Q: Which surface of the target does this binder cover? The target is endoribonuclease YbeY from the Patescibacteria group, and the binder is a 64-residue miniprotein.

Target sequence: MVDVINNSHRPAPRAWPVSCRNMAHQAMKVLKIGKYDIAVTLVEPAAIKKLNKRYRKHNQVTDVLSFTYDLNKKYLNGEIIICLSQAKTQSLRRQHSLLTELQILTAHGLIHLGGYDHMIAGERRQMRVLEKKVLGKTVAEHLD

Starting binder: QNRFELIMIALIQRQVFASQGLDPGIDLTEADLEAMSEAELKATLRRFRRRRREYGDYYQRRRR

The predicted pose of the binder on its target:
């Protein structure tokens, strides 16, 4: 099950909810997890801007946050939170659509929920391979 | 995951509950969450997720 929640003041791309469900399905296939319960939430929070300002010395510009509630061989329960305004900024910098950026961030978050850590060098390369499988050929062209 | 990320996720969840008019089952202030240990934050996030699933099941039945 995938819950897609727009908790921002801006409309999400119309294809976003279906894209999240499709990507979650692909990610769970690639991760070999049979059952899942995932929330993907878009936020546009003044409070997050305040928190980024307070903790800026940690050098965190947050465009995606995730938390794995449960993970085992059969089940993944987790949440992905994407800052819509940051995703828009990144999409302009990377010269692709907001939908494409949201897809990239969601695929990244899904692989992270599966227990991968991009800060570990061998896992970073493996994560990119898995992300390309989740995104599909067309969208994966925008990763590089 | 570091403690800063857990605090941010918890504050976001608190805001999501409020914006949707949903009861999180516990009244935690911003200061309460910022004072929590990593273990306490993880427990709080699991409690929020369980509570949100309870609402999700309820709304799914009514929407169908």
């Amino acid at each position: 099950m995938v819950d897609v929640i727009n908790n921002s003041h801006r409309p999400a791309p119309r294809a976003w909810p279906v894209s999240c469900r499709n990507m979650a399905h692909q990610a769970m296939k690639v991760l070999k997890i049979g059952k899942y319960d995932i929330a993907v939430t878009l936020v546009e929070p003044a409070a997050i801007k305040k928190l980024n300002k307070r903790y800026r010395k940690h050098n965190q510009v947050t465009d995606v946050l995730s938390f794995t509630y449960d993970l085992n061989k059969k089940y993944l329960n987790g949440e992905i939170i994407i800052c819509l305004s940051q995703a828009k900024t990144q999409s302009l910098r990377r010269q692709h659509s907001l939908l494409t950026e949201l897809q990239i961030l969601t695929a990244h978050g899904l692989i992270h929920l599966g227990g991968y850590d991009h800060m570990i060098a061998g896992e970073r390369r493996q994560m990119r391979v898995l992300e390309k499988k989740v995104l599909g050929k067309t969208v994966a062209e925008h990763l590089d | 995951q570091n403690r800063f990320e857990l605090i941010m996720i918890a504050l976001i969840q608190r805001q999501v509950f409020a914006s949707q008019g949903l009861d999180p089952g516990i009244d935690l202030t911003e200061a309460d969450l910022e004072a929590m240990s990593e273990a306490e934050l993880k427990a709080t996030l699991r409690r929020f997720r369980r509570r949100r699933r309870e609402y999700g099941d309820y709304y799914q039945r009514r929407r169908r």

A: The binder's first helix lies across a largely hydrophobic patch formed by target L51, Y55, L65, F67 and I81. Arginines on its third helix reach the target's acidic D37 and E79. Every structure and outcome here is computed, and none comes from a binding measurement.

Q: What does I9→L/R63→P do?

A: Binder I9 rests on target L65 and I81, while R63, in the tail, has no stable partner. Predicted affinity rises, and this becomes the working design. The binder shifts, with L9 meeting target F67, Y69, E79 and I81, and P63 staying free. Leucine may fit this patch better, though neither change is tested alone.

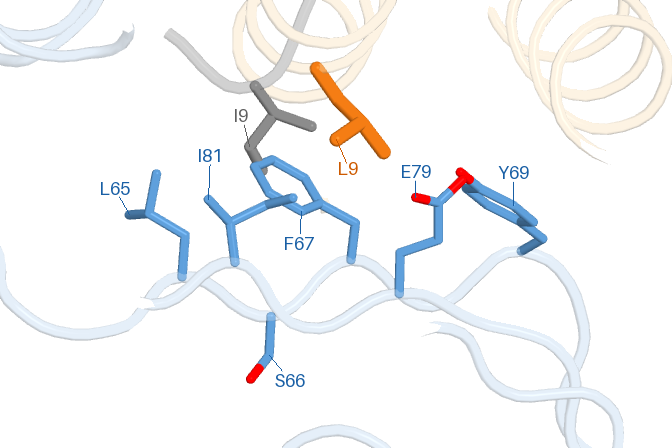
I9→L is shown near target F67, Y69 and I81, with the old side chain gray, the new one orange and the target blue. Each close-up shows one of several predicted models, with close polar atoms joined by dashes; the text counts only contacts that most of the models share.

Q: And L45→A/R64→W?

A: Binder L45, on the third helix, touches target Y69, and the terminal R64 grazes target H9. The ranking hardly moves, so neither change is kept. A45 still reaches Y69, and W64 lies against target N6, A12, W16 and P17, contacts that bring no net gain.

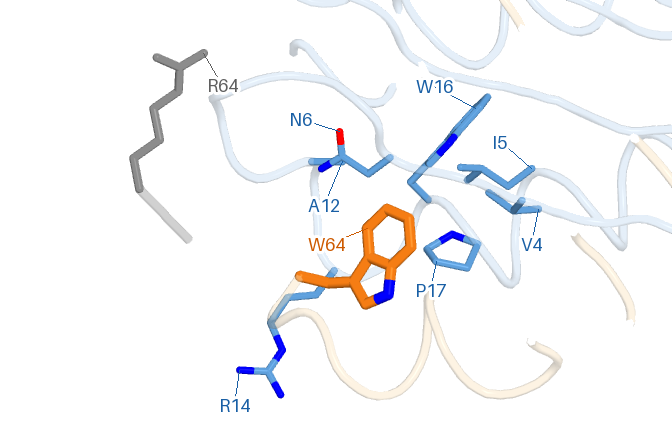
R64→W is overlaid near target N6, W16 and P17.

Q: What about L9→K/Y59→K?

A: Binder L9 sits against target F67, Y69, E79 and I81, and Y59, on the binder's strand, against target I5. The variant ranks far lower and is dropped. It has no reliably predicted placement. Burying a charge at position 9 is a plausible cause, but Y59→K may contribute.

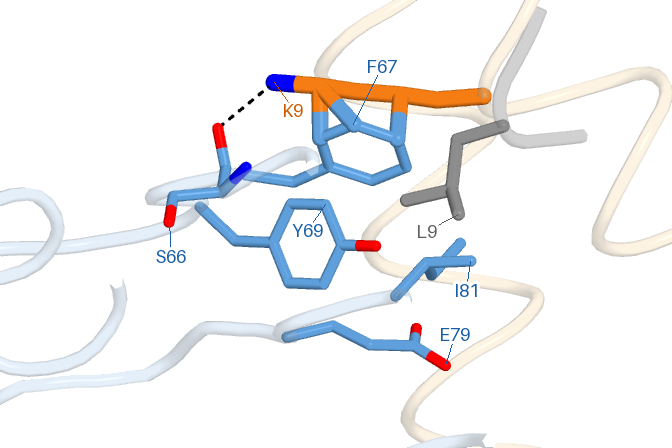
L9→K is shown with target F67, Y69, E79 and I81.

Q: How does Y59→F fare alone?

A: Again the starting contact is with target I5. Predicted affinity is about level, and tyrosine stays. F59 only brushes target V4, which suggests the hydroxyl is dispensable.

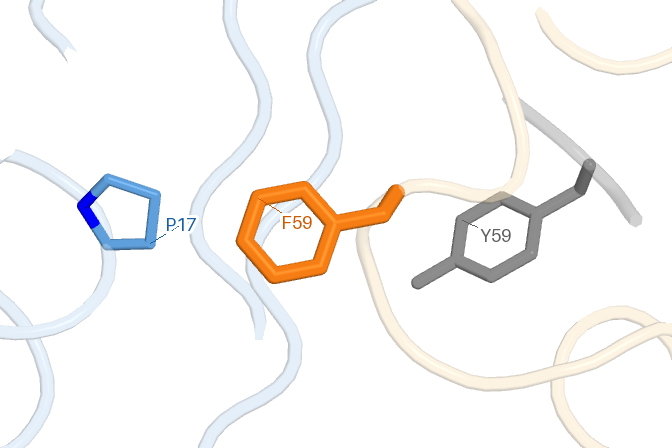
Y59→F is overlaid beside target P17.

Q: What follows from M8→R/R53→L?

A: Binder M8, on the first helix, contacts target L51, N52 and R56. R53, on the third, touches target M1 and forms salt bridges with D3 and D37. This variant is inferior by the score. In a shifted pose, R8 meets target Y55, and L53 meets target D3 and I5. Losing either the methionine's packing or the salt bridges could explain it.

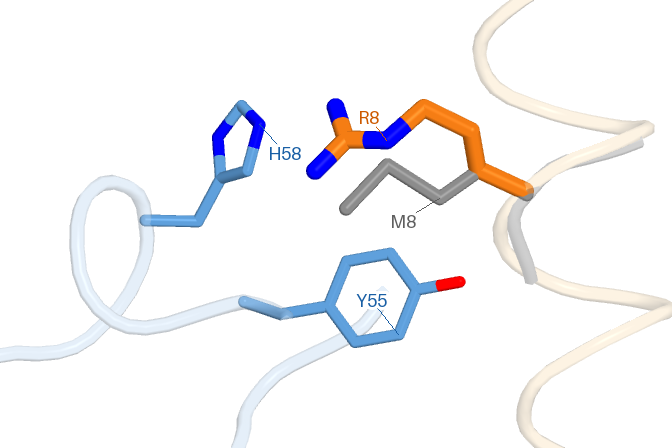
M8→R is overlaid near target Y55 and H58.

Q: And R64→K?

A: Binder R64 only skims target H9. The rank is essentially unchanged. K64 finds no lasting partner, as might be expected of a loose chain end.

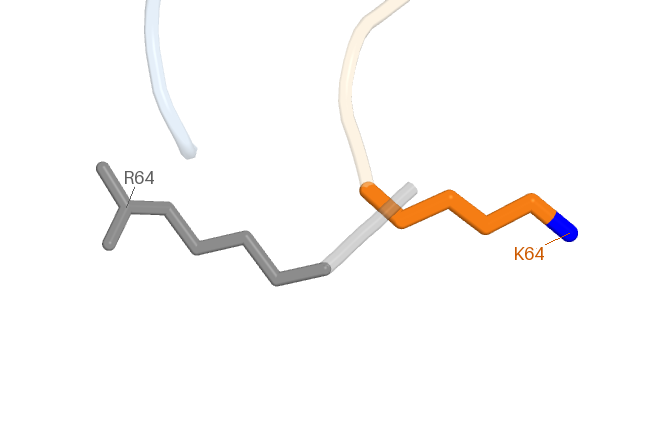
R64→K is overlaid with no target residue close enough to draw.

Q: What happens with I7→Y?

A: Binder I7, on the first helix, leans on target Y55. Predicted affinity holds steady, and isoleucine stays. Y7 makes no consistent contact, but gains elsewhere, such as binder L6 against target Y69, may compensate.

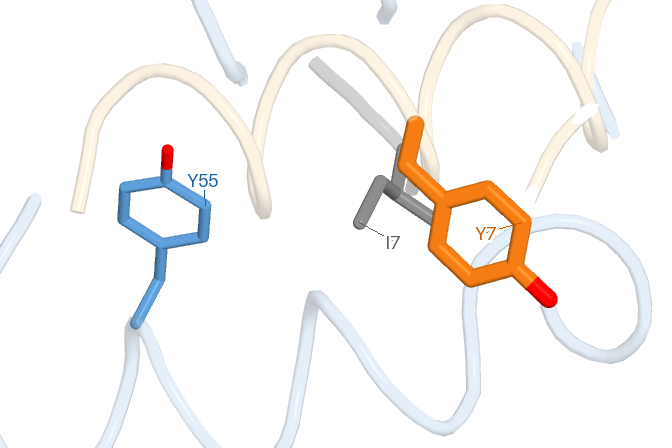
I7→Y is shown beside target Y55.

Q: How about E34→Y/R64→E?

A: Binder E34, on the second helix, has a salt bridge to target R54 and a hydrogen bond to Y55, while R64 grazes target H9. The pair ranks lower. Y34 hydrogen-bonds to R54, E64 still grazes H9, and binder I7 and L11 come off Y55. Disturbed packing there may be the cost, though neither change is isolated.

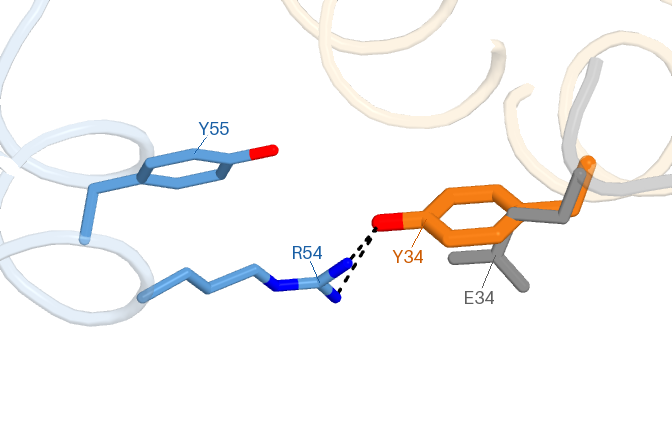
E34→Y is shown with target R54 and Y55.

Q: What does L9→M give?

A: Binder L9 contacts target F67, Y69, E79 and I81. Predicted affinity falls, so leucine remains. M9 retains only F67 and I81, suggesting that shape matters here as well as hydrophobicity.

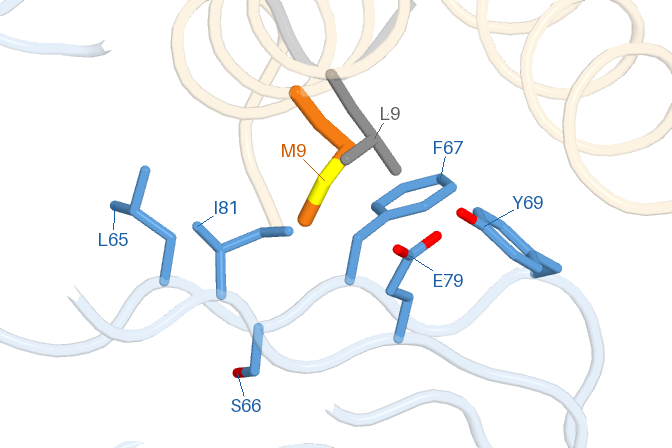
L9→M is shown among target F67, Y69, E79 and I81.

Q: And F4→D/L6→W?

A: Both are on the first helix, where F4 touches target Y55 and L6 has no regular partner. The variant is superior by the score and becomes the working design. D4 stays against Y55, while W6 spreads over target F67, T68 and Y69. The binder's D57 also gains a backbone hydrogen bond to target V4. A broad ring plausibly suits that aromatic surface, but the credit belongs to the pair.

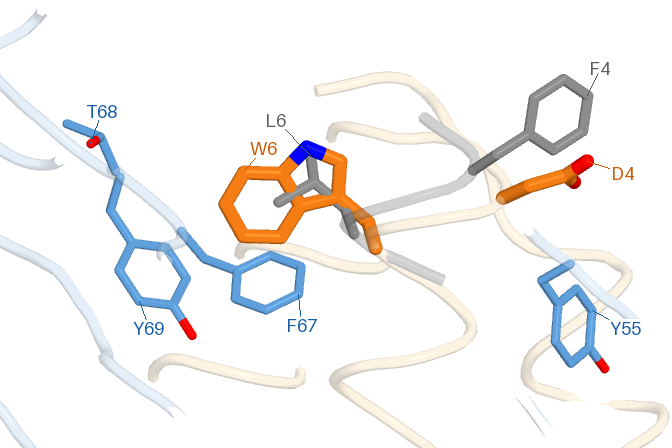
F4→D/L6→W is shown with target Y55, F67, T68 and Y69.

Q: What comes of E30→Y/R46→H?

A: Binder E30 pairs with target R54. R46, on the third helix, lies on target Y69 and pairs with D70. This ranks below the working design. Y30 has no stable contact, and H46 keeps only Y69. The lost salt bridges may be responsible, along with lost contacts at target V4 and P17.

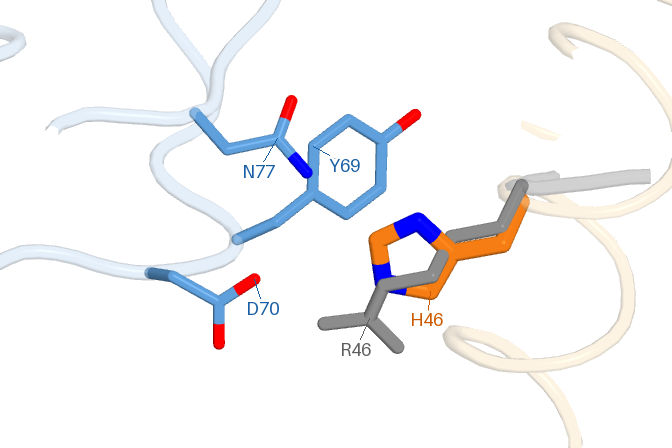
R46→H is shown near target Y69, D70 and N77.

Q: And Q20→K/R53→E?

A: Binder Q20, on the first helix, hydrogen-bonds to target N7, and R53 bridges to target D3 and D37. Predicted affinity falls. K20 touches N7 and bonds to the target's N6 backbone, while E53 puts a negative charge near D3. Repulsion in place of attraction is a likely reason, although position 53 never changes alone.

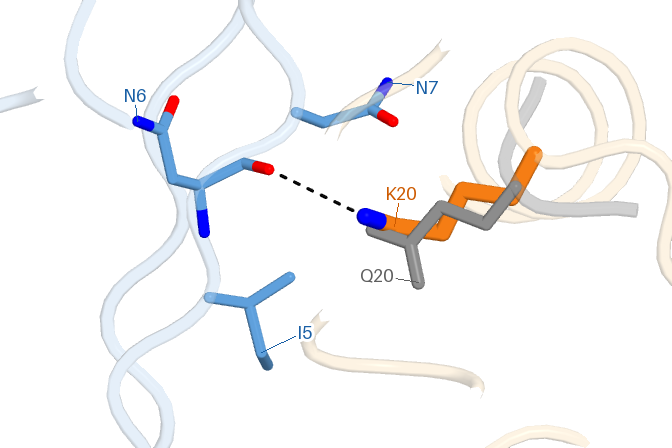
Q20→K is shown with target I5, N6 and N7.

Q: How does R62→P compare?

A: Binder R62, in the tail, has a backbone hydrogen bond with target H9. The two designs rank about equally. P62 loses that bond, so it probably contributes little.

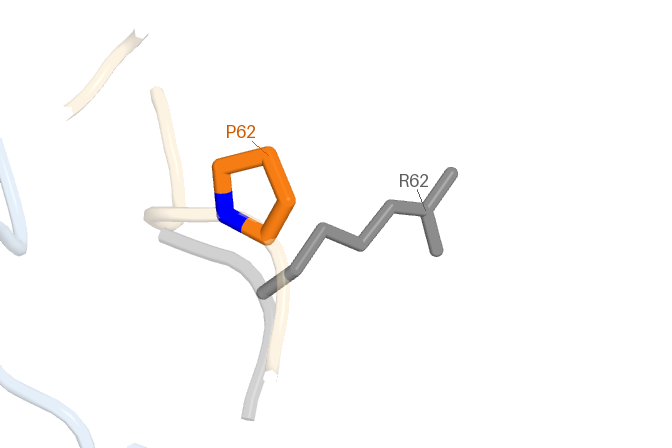
R62→P is shown with no target residue in drawing range.

Q: What about R49→L/R64→L?

A: Binder R49, on the third helix, has a salt bridge to target D37 and hydrogen bonds to N77 and the D37 and G78 backbones. R64 now bonds to target H9. Predicted affinity barely changes, and both arginines stay. L49 rests on target A39, Y69 and E79, and L64 has a backbone bond with H9. New packing may offset the lost polar network.

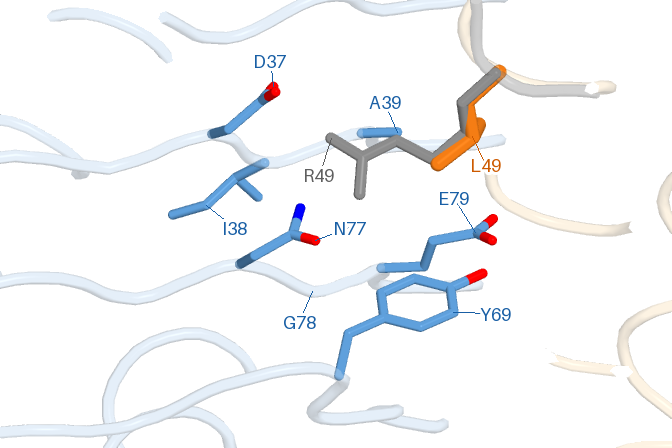
R49→L is shown among target D37, A39, Y69 and E79.

Q: And Q13→K/K42→M?

A: Binder Q13, on the first helix, hydrogen-bonds to target E79, and K42, on the third, touches target Y69. The variant is comparable by the score and is not adopted. K13 forms a salt bridge with E79, and M42 stays on Y69, so each seems to fill its predecessor's role.

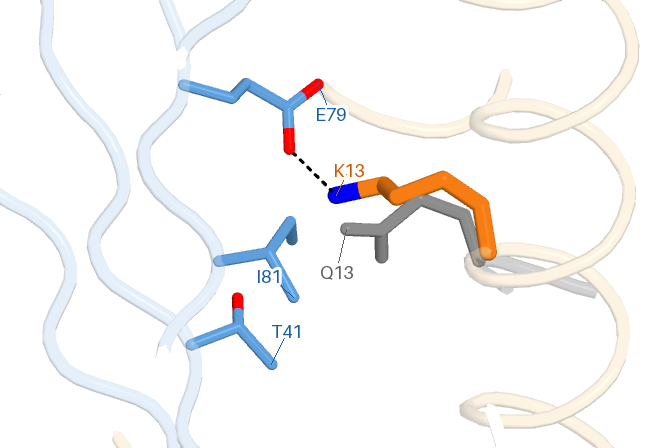
Q13→K is shown with target T41, E79 and I81.

Q: What does E34→Q do?

A: Binder E34 engages target R54 and Y55. The rank stays much the same. Q34 keeps the hydrogen bond to Y55 but loses the salt bridge, so that bridge alone is unlikely to explain the fall with E34→Y/R64→E.

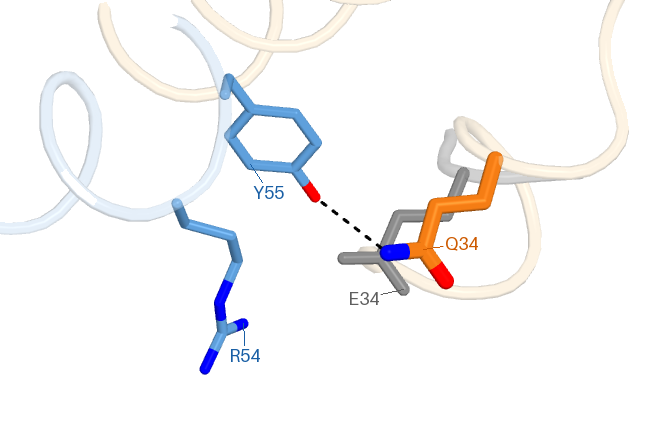
E34→Q is shown beside target R54 and Y55.

Q: And Q60→R?

A: Binder Q60, on the strand, touches and hydrogen-bonds to target N6. Predicted affinity is little altered. R60 scarcely reaches N6, and nearby contacts with target V4 and P17 disappear. The contacts do not explain why this is tolerated.

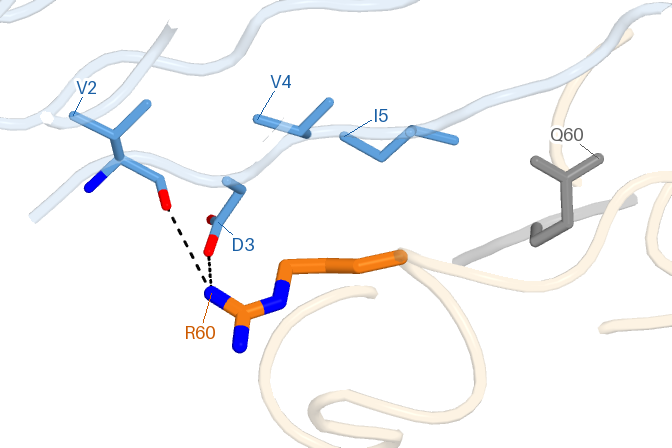
Q60→R is overlaid near target V2, D3, V4 and I5.

Q: What happens with S19→D?

A: Binder S19, on the first helix, hydrogen-bonds to target N7. The variant ranks higher and becomes the working design. D19 bonds to the same residue, and binder R49 gains contact with target Y69. A carboxylate may accept the asparagine's hydrogen bond more strongly, though the contacts alone do not establish this.

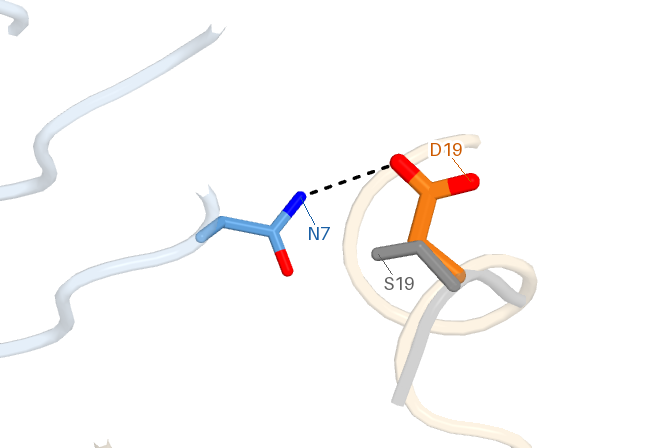
S19→D is shown beside target N7.

Q: Which design is best overall?

A: The one carrying F4→D/L6→W/I9→L/S19→D/R63→P. It ranks far higher than the start, and its interface is confidently predicted.

Its sequence: QNRDEWIMLALIQRQVFADQGLDPGIDLTEADLEAMSEAELKATLRRFRRRRREYGDYYQRRPR

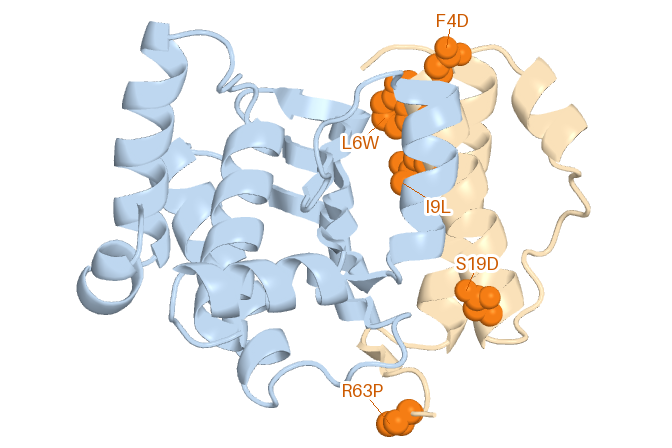
The final complex has the target in pale blue, the binder in pale orange and the changed side chains as orange spheres.

Q: So what does this target want from a binder?

A: The predictions favor a hydrophobic face on the first helix, with leucine at 9 against target F67 and I81, and methionine at 8 beside target L51 and Y55. They also favor tryptophan at 6 over target F67 to Y69, at least alongside aspartate at 4. Aspartate at 19, facing target N7, is the only gain traced to a single change.

On the third helix, paired changes suggest keeping arginines at 46 and 53 opposite target D70, D3 and D37. The binder's strand pairs with the target backbone at V4 and N6, and accepts tyrosine or phenylalanine at 59. Tail positions 62 and 64 are mostly tolerant.

The predictions disfavor methionine at 9 and, above all, lysines at 9 and 59 together. Less certainly, they argue against arginine at 8, tyrosine at 30 or 34, and an acid at 53 facing the target's own acids.